The target was a DUF1508 domain-containing protein from Bordetella, possibly a single domain of it.

Target sequence: MGEAETDWRQADDYYWAGAPGWTICRVWVGGAYRYELWHTRDGVGRMVGSRASFQGAVALFEQQAKG

Starting antibody Fv, numbered sequentially along each chain: VH: QVQLVQSGAEVKKPGSSVKVSCKASGGTLKDYIISWVRQAPGQGLEWMGWILLKLRLANYAQKFQGRVIITADESSNTAYMELNSLKSEDTAVYYCAKDLHPAGKGIPLSFNLILDIWGQGTMVTVSS VL: DIVLTQTPLSLPVSLGDQASISCRSSQSLLDSDGNNYLHWYLQKPGQSPKLLIYKASNRASGVPDRFSGSGSGTDFTLKISRVEAEDLGVYFCSQSYEYHIATFGAGTKLELK

The predicted pose of the binder on its target:
Amino acid sequence: MGEAETDWRQADDYYWAGAPGWTICRVWVGGAYRYELWHTRDGVGRMVGSRASFQGAVALFEQQAKG
Amino acid sequence: QVQLVQSGAEVKKPGSSVKVSCKASGGTLKDYIISWVRQAPGQGLEWMGWILLKLRLANYAQKFQGRVIITADESSNTAYMELNSLKSEDTAVYYCAKDLHPAGKGIPLSFNLILDIWGQGTMVTVSS
Amino acid sequence: DIVLTQTPLSLPVSLGDQASISCRSSQSLLDSDGNNYLHWYLQKPGQSPKLLIYKASNRASGVPDRFSGSGSGTDFTLKISRVEAEDLGVYFCSQSYEYHIATFGAGTKLELK
Repeated sequence: MGEAETDWRQADDYYWAGAPGWTICRVWVGGAYRYELWHTRDGVGRMVGSRASFQGAVALFEQQAKG
Repeated sequence: QVQLVQSGAEVKKPGSSVKVSCKASGGTLKDYIISWVRQAPGQGLEWMGWILLKLRLANYAQKFQGRVIITADESSNTAYMELNSLKSEDTAVYYCAKDLHPAGKGIPLSFNLILDIWGQGTMVTVSS
Repeated sequence: DIVLTQTPLSLPVSLGDQASISCRSSQSLLDSDGNNYLHWYLQKPGQSPKLLIYKASNRASGVPDRFSGSGSGTDFTLKISRVEAEDLGVYFCSQSYEYHIATFGAGTKLELK
């Protein structure tokens, strides 16, 4: 089937769910918001990275899918 | 006021597993980061991991990766910690604890952990 | 990894004494938001730990004002102005400057002479 564009569903004002096991959450860090990309597999969570914007976190996810 | 009540003491053989429960009352467990911390006899406190059920996220101390599984059930308002491949050095009191601030509305989400309310502890003894 | 070193490991006191417990961090715990992510817990004999002080100097709910926390960066102090019998136990410092994790000091046992 053609390329799948991951839809990020906002479940709360601080939380988005994407592809199975993928989450973006908005976190208060040192006086500013950051967007953390998480990947949970087999019950083990890993914070992949953080970015200054939601779109930055989505771009980080897309880099993971490409590699 | 939130309270955390844990399951009873267990005696286990090396190589087996244990699953400790932590039931919340007076609050909704899914709204809080729930940590697990252990204390070997006469020793200090060792953080093992946390769960935030609302976001379906869990995080583990590197030392316990591969041996610990932390879960939670919304309908029973209960968190669980399962430790596998038990060794004698796993003999300890295991505590659950909720973070000071709920996740979400009114307070920005933060993973600077501050353990507010603790359960009473569950003694797990591993001996041959 | 951040290491917390508590001194002394044992602190014998008489009731009514002032007590002072130190926690030193291998790295600064002062975050960009101006907060020090250093916390203090008391574990009384036979009980679970209880939060006393969070973010270096804030007393948790129900904690008497004889407890105070101070310090910034790498050096932190918990003081008890007049020790009472109910204050006996082990005091642990903890850091959560590192996001997603927590680390504890080895503890200071406050005990009667």

All structures and changes in binding described here were computational predictions, with no laboratory measurement behind them.

## Step 1: CDR-L1

The substitutions were light-chain S32->N/D33->V. S32 had only grazed target G30, while D33 had packed against it. The pair was predicted to stabilize the complex and became the incumbent.

N32 still only brushed G30, but V33 covered both target G30 and G31. Light-chain D31 also settled against G30, and heavy-chain R56 gained a backbone hydrogen bond with target G45. A glycine loop offers no positive charge to an aspartate, so valine may have suited it better, though neither substitution was tested alone.

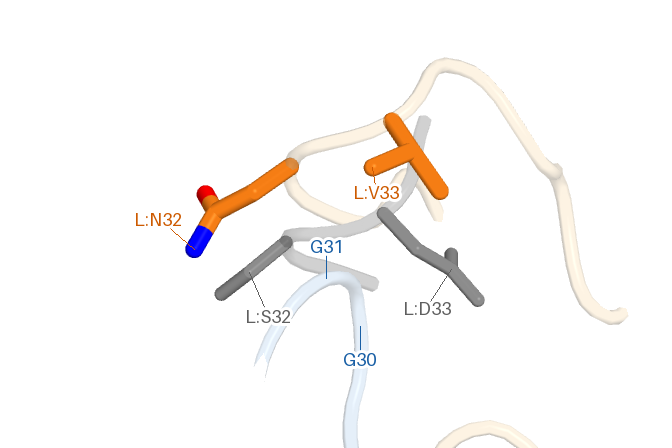
Light-chain S32->N/D33->V beside target G30 and G31, with old side chains gray, new ones orange and target residues blue. Dashes in these pictures mark polar contacts in a single prediction; the text counts only contacts that most of the models share.

## Step 2: CDR-H3

In heavy-chain G104->D/L109->M, the glycine had lain lightly against target Y14. The leucine had packed on Y14 and shared a backbone hydrogen bond with target W28. This variant was predicted to destabilize the complex greatly and was dropped.

M109 kept both interactions, while D104 made no steady contact. Heavy-chain K54 gained a salt bridge to target D12, but heavy-chain R56 lost its bond to G45. These changes did little to explain so large a decline.

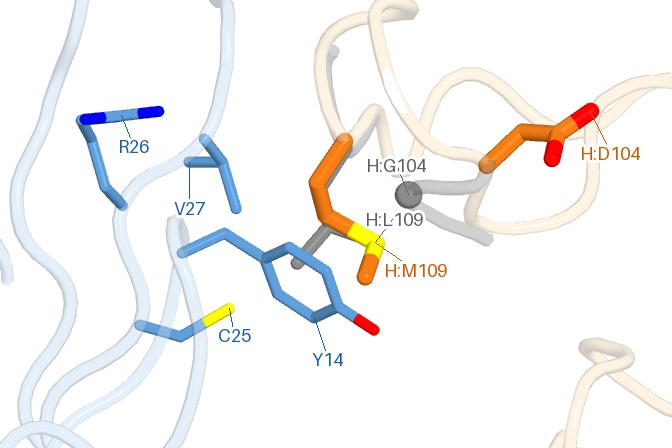
Heavy-chain G104->D/L109->M with target Y14, C25, R26 and V27.

## Step 3: CDR-L3

Light-chain Y99->I/H100->L replaced a tyrosine resting on target V29 and a histidine that hydrogen-bonded to target E36 and packed against W38 and M47. A large destabilization was predicted, so the incumbent stayed.

The variant could not be placed reliably on the target. Leucine cannot hydrogen-bond to a glutamate, so leaving E36 without the histidine was a plausible cause, although the isoleucine may have contributed.

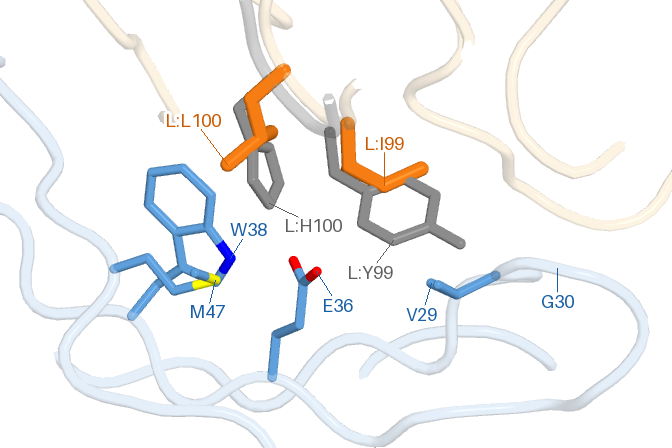
Light-chain Y99->I/H100->L with target V29, E36, W38 and M47.

## Step 4: CDR-H2 and CDR-L1

Heavy-chain L57->Y came with light-chain N32->R. L57 had packed against target W38, and N32 had skimmed target G30. Together they were predicted to destabilize the complex severely and were not kept.

No trustworthy binding mode emerged. Tyrosine may have been too large for the space beside W38, or arginine may have disturbed the approach to the glycine loop.

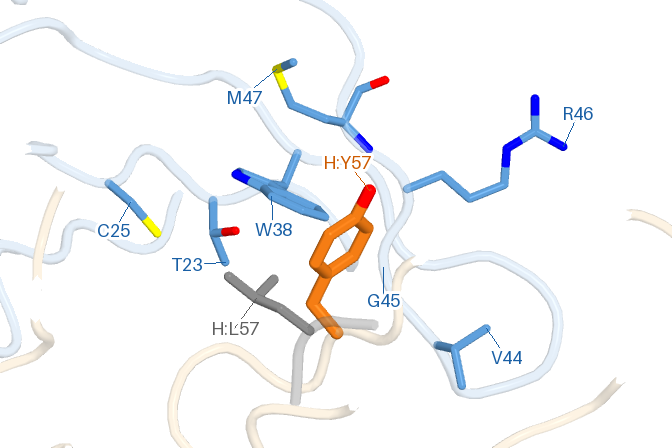
Heavy-chain L57->Y, laid onto the incumbent's pose, near target W38, V44, G45 and R46.

## Step 5: CDR-H2 and CDR-H3

Heavy-chain L53->M/I107->G changed two residues that had no steady contact with the target. The variant was predicted to stabilize the complex, and it took over as the incumbent.

Neither new residue made steady contact either. Light-chain Y99 gained a hydrogen bond to target E36 and packing on M47, while light-chain H100 packed against E36 in place of W38. Heavy-chain L55 lost its packing on target Y14, and heavy-chain F111 left E36. The benefit was presumably indirect, perhaps through a change in loop shape.

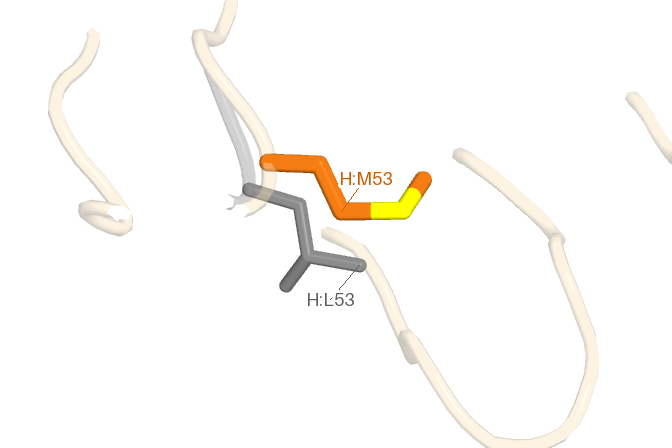
Heavy-chain L53->M, with no target residue close enough to be drawn.

## Step 6: CDR-H3 and CDR-L1

This step combined heavy-chain L113->I with light-chain N32->S. L113 had no lasting contact, whereas N32 by now held the backbone of target G30 through main-chain and side-chain hydrogen bonds. Predicted stability was essentially unchanged, and the incumbent remained.

S32 made both kinds of bond, and I113 stayed off the target. Heavy-chain Y60 and Q65 picked up contacts with target R46. Serine apparently served the glycine loop about as well as asparagine.

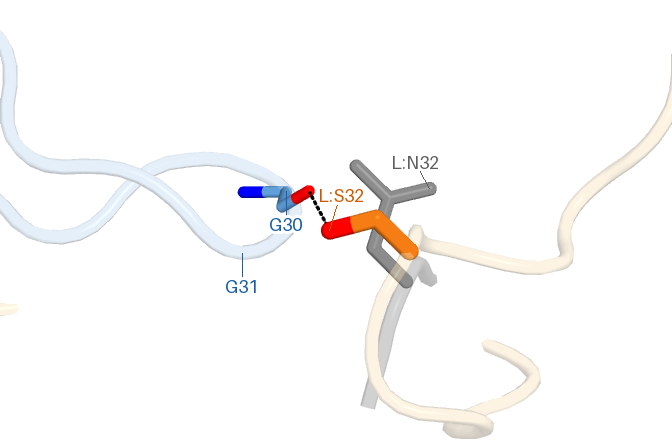
Light-chain N32->S beside target G30 and G31.

## Step 7: CDR-H2 and CDR-L3

Heavy-chain L57->P was paired with light-chain Y99->G. The leucine had rested on target W38, and the tyrosine had packed on target V29 and M47 while bonding to E36. The pair was predicted to destabilize the complex sharply and was discarded.

The binding mode was too uncertain to yield contacts. Proline restricts the backbone and glycine loosens it, so either loop could have lost its shape. Both replacements of L57 so far had fared badly, hinting that leucine fitted W38 particularly well.

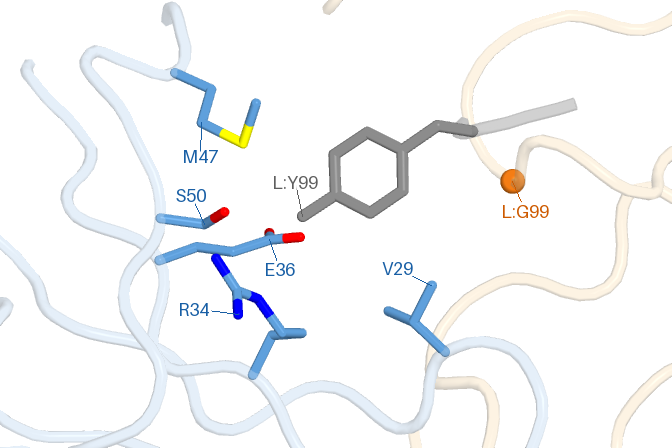
Light-chain Y99->G, laid onto the incumbent's pose, with target V29, E36 and M47.

## Step 8: CDR-H2 and CDR-H3

Before heavy-chain L55->V/P108->D, the leucine had packed on target Y15 and the proline on target W28 and Y33. The prediction was a strongly destabilized complex, and the incumbent was retained.

V55 still reached Y15. D108 formed a salt bridge with target R26 and both packed on and hydrogen-bonded to Y33, but no longer packed on W28. Heavy-chain G107 also bonded to R26. The new polar contacts may not have repaid the cost of stripping water from an aspartate, or the shorter valine may have fitted less well.

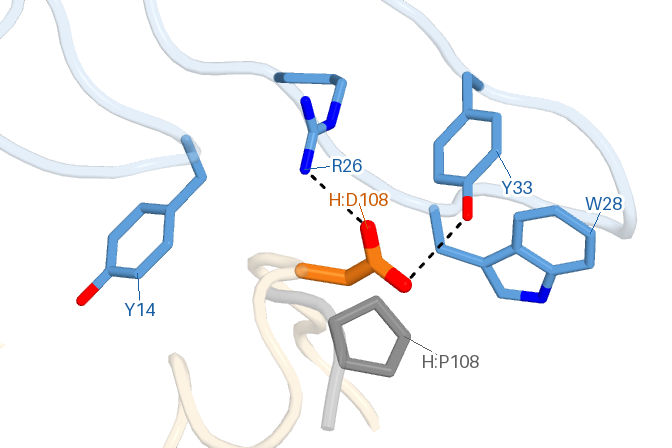
Heavy-chain P108->D among target Y14, R26, W28 and Y33.

## Step 9: CDR-H3 and CDR-L3

Heavy-chain F111->M accompanied light-chain Y99->A. F111 had packed on target V27, and Y99 had engaged target V29, M47 and E36. The predicted effect on the complex was about neutral, so neither was adopted.

M111 kept V27 and added a backbone hydrogen bond with target W28, while A99 retained only V29. Heavy-chain A58 and Y60 gained contacts with target R46, and heavy-chain L55 regained Y14. The tyrosine's wider reach therefore seemed dispensable, unless these gains had masked its loss.

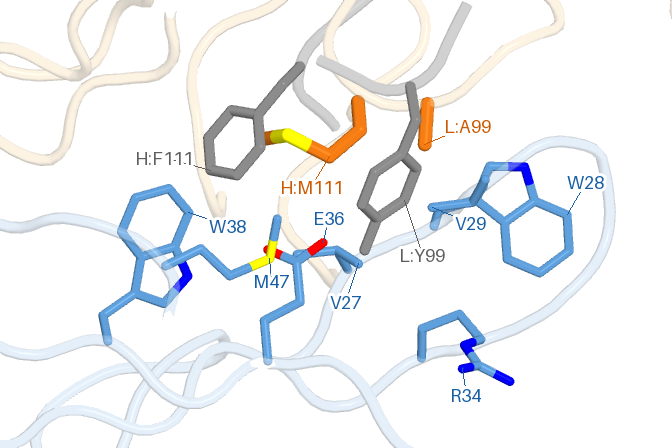
Heavy-chain F111->M and light-chain Y99->A with target V27, W28, V29 and E36.

## Step 10: CDR-H2 and CDR-L1

Heavy-chain L55->M and light-chain V33->Y altered a leucine on target Y15 and a valine that only brushed target W28 and G31. They were predicted to destabilize the complex substantially and went no further.

M55 packed on target Y14, Y15 and C25, and Y33 of the light chain packed on W28 and G31, but the binder shifted on the target. The longer side chains may have made these contacts at the expense of the overall fit.

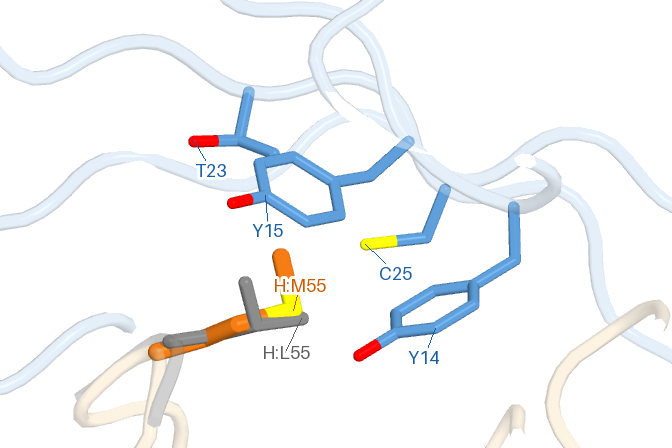
Heavy-chain L55->M with target Y14, Y15, T23 and C25.

## Step 11: CDR-H3 and CDR-L1

Heavy-chain L109->M was combined with light-chain D31->S. L109 had packed on target Y14 and V27 and bonded to the W28 backbone, and D31 had lain against target G30. The incumbent held, as the pair was predicted to destabilize the complex heavily.

No dependable pose was found. M109 had now appeared in two large predicted losses, suggesting that branched leucine filled this site better than flexible methionine, though a second substitution was present each time.

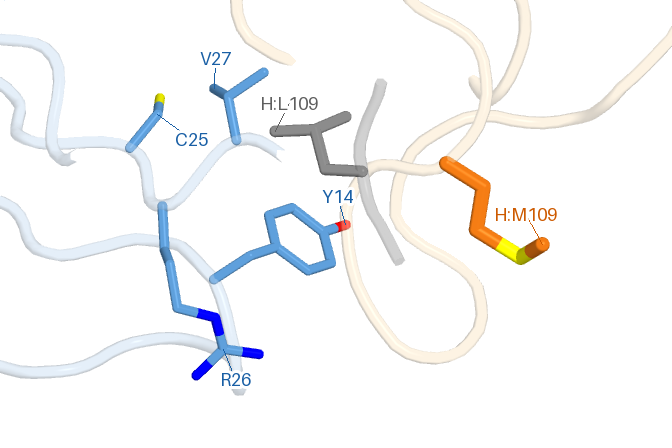
Heavy-chain L109->M, laid onto the incumbent's pose, with target Y14, C25, R26 and V27.

## Step 12: CDR-H3 and CDR-L3

Heavy-chain F111->M returned, this time with light-chain Y99->L. The phenylalanine had covered target V27, and the tyrosine had touched target V29, M47 and E36. The complex was predicted to be about as stable as before, leaving the incumbent in place.

M111 held V27 and L99 held V29, while heavy-chain R56, A58 and Y60 gained contacts at target G43 and R46. As in step 9, nonpolar contact with the two valines seemed sufficient. This tolerance pointed toward light-chain H100->L as the likelier problem in step 3.

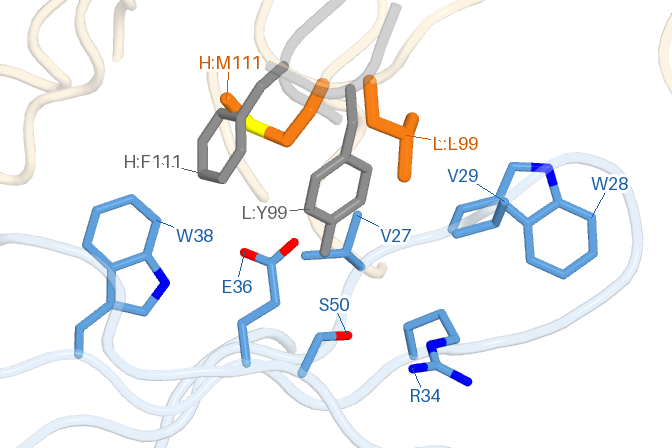
Heavy-chain F111->M and light-chain Y99->L with target V27, V29 and E36.

## Step 13: CDR-H3 and CDR-L1

The substitutions were heavy-chain P108->G and light-chain N32->G. P108 had packed on target W28 and Y33, and N32 had hydrogen-bonded to target G30. Little change in stability was predicted, and the variant was set aside.

G108 merely grazed its neighbors, while G32 kept the main-chain bond to G30. Heavy-chain G107 and L109 gained backbone bonds to target R26, L109 traded V27 for C25, and light-chain Y99 lost E36 and M47. Backbone bonding may have offset the lost packing, and light-chain position 32 appeared to need no side chain.

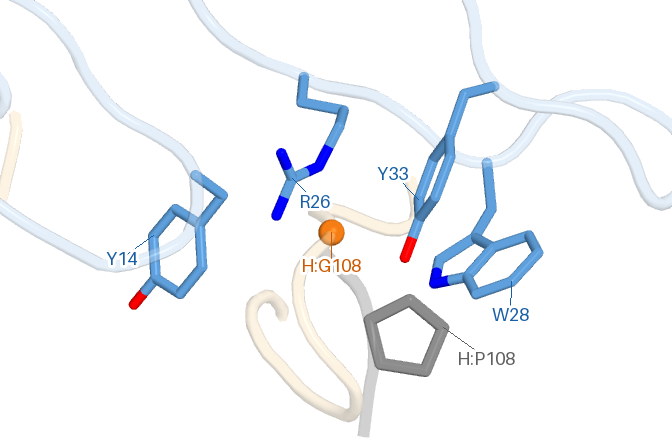
Heavy-chain P108->G with target Y14, R26, W28 and Y33.

## Step 14: CDR-H2 and CDR-H3

Heavy-chain L55->A/N112->S shortened a leucine packed on target Y15 and an asparagine at the edge of target W28. A steep loss of stability was predicted, and the incumbent stood.

The variant had no convincing placement on the target. Valine, methionine and alanine at position 55 had all accompanied large predicted losses, so leucine's particular shape probably mattered near Y15, although none was tested alone.

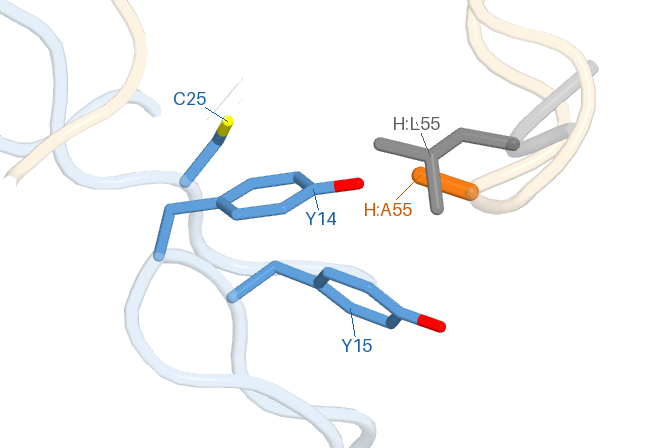
Heavy-chain L55->A with target Y14, Y15 and C25.

## Step 15: CDR-H2 and CDR-H3

In heavy-chain L52->F/S110->R, the leucine had made no steady contact and the serine had only skimmed target V27 and W28. These substitutions were predicted to stabilize the complex and were carried forward as the new incumbent.

F52 reached target Y14, and R110 packed on W28. Heavy-chain A58 and Q65 gained hydrogen bonds to target R46, against which heavy-chain Y60 also packed. Phenylalanine and arginine both lie well against aromatic rings, so either could have helped. The R46 contacts were a less likely explanation, having also appeared in neutral steps.

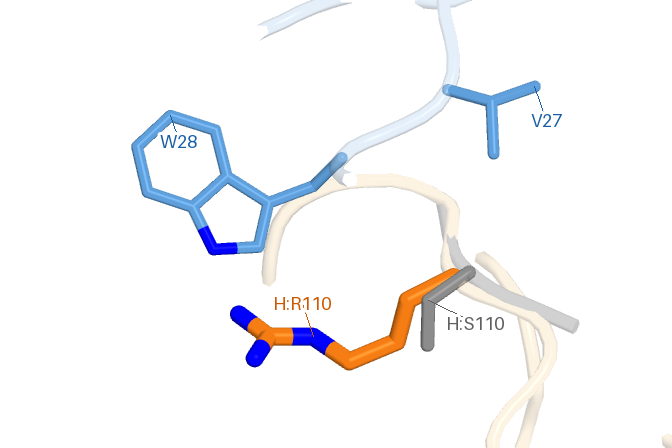
Heavy-chain S110->R beside target V27 and W28.

## Step 16: CDR-H1 and CDR-H3

Heavy-chain I33->V/G104->P changed an isoleucine with no steady target contact and the glycine that brushed target Y14. The pair was predicted to destabilize the complex markedly and was rejected.

V33 stayed off the target, P104 still brushed Y14, and heavy-chain A58 lost its bond to target R46. So small a change in contacts hardly explained the outcome. CDR-H3 may have needed a backbone conformation accessible mainly to glycine.

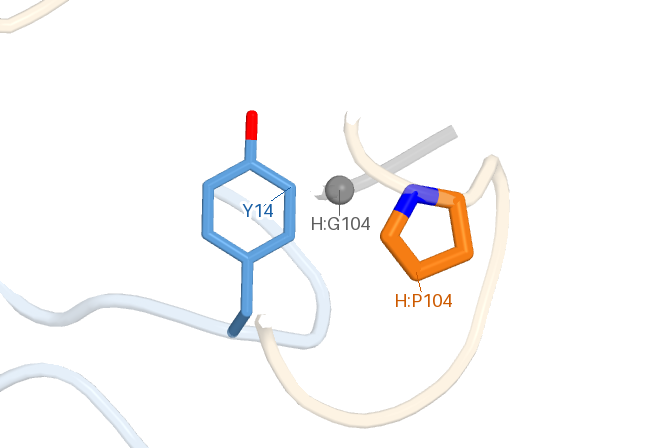
Heavy-chain G104->P beside target Y14.

## Step 17: CDR-H2 and CDR-H3

Heavy-chain R56->P/G104->K replaced an arginine that hydrogen-bonded to the backbones of target G43 and G45, along with the glycine near target Y14. The complex was predicted to be greatly destabilized, and the incumbent was kept.

The binder shifted, with P56 only grazing target T40 and K104 still brushing Y14. Heavy-chain K54 lost its bonds to target D12 and Y14, and heavy-chain A58 lost R46, despite new contacts at target D13, W38 and V44. Proline lacks both arginine's hydrogen-bonding side chain and a backbone NH, which may have unseated CDR-H2. Losing G104 may again have contributed.

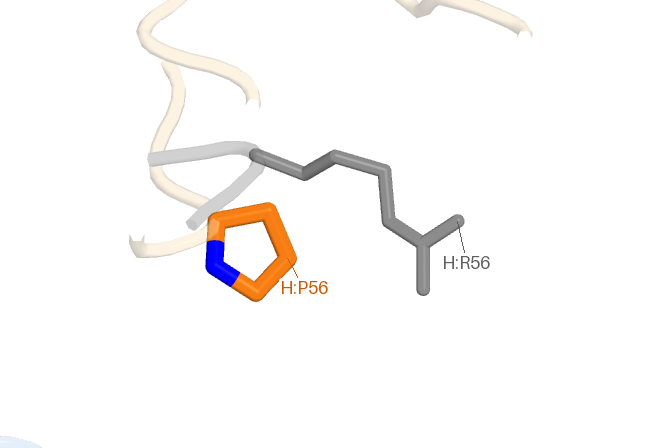
Heavy-chain R56->P, with the old binder laid onto the new pose and no target residue close enough to be drawn.

## The resulting design

The best design came from step 15 and carried light-chain S32->N/D33->V and heavy-chain L52->F/L53->M/I107->G/S110->R. Its interface was modelled with confidence, and its complex was predicted to be far more stable than the starting one.

Final sequence: VH: QVQLVQSGAEVKKPGSSVKVSCKASGGTLKDYIISWVRQAPGQGLEWMGWIFMKLRLANYAQKFQGRVIITADESSNTAYMELNSLKSEDTAVYYCAKDLHPAGKGGPLRFNLILDIWGQGTMVTVSS VL: DIVLTQTPLSLPVSLGDQASISCRSSQSLLDNVGNNYLHWYLQKPGQSPKLLIYKASNRASGVPDRFSGSGSGTDFTLKISRVEAEDLGVYFCSQSYEYHIATFGAGTKLELK

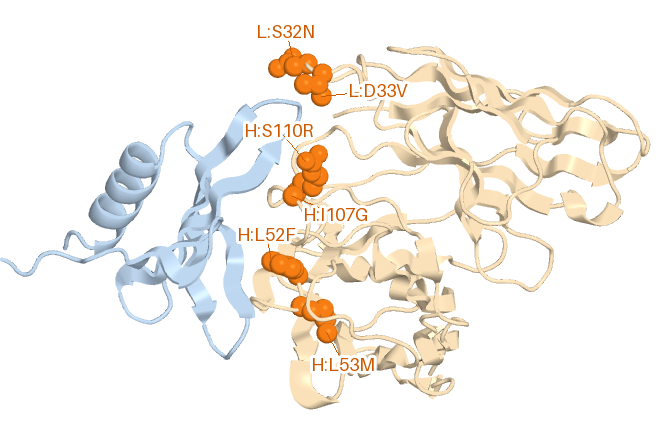
The whole final complex, with the target pale blue, the binder pale orange and side chains that differ from the start as orange spheres.

## What the predictions favored

The predictions favored nonpolar cover for the target's exposed rings and valines, although paired substitutions left each preference an inference. On the heavy chain, leucines suited position 55 against target Y15, position 57 beside W50 against target W38, and position 109 against target Y14, C25 and V27. F52 on target Y14 and R110 on target W28 were favored together. Heavy-chain 111 accepted phenylalanine or methionine on target V27, and light-chain 99 accepted tyrosine or, alongside M111, alanine or leucine on target V29.

Polar anchors surrounded this packing. Heavy-chain K54 paired with target D12, light-chain H100 bonded to target E36, and heavy-chain R56, A58 and Q65 bonded along target G43 to R46. Main-chain bonds ran from heavy-chain 109 to target W28 and from light-chain 32 to target G30. Light-chain 32 tolerated asparagine, serine or glycine, with valine favored beside it.

The predictions argued against replacing those three leucines, heavy-chain G104 or light-chain H100, and against proline at heavy-chain 56 or 57. Variants with aspartate at heavy-chain 108 or tyrosine at light-chain 33 also fared poorly despite new contacts, so added interactions alone were no sign of better predicted binding.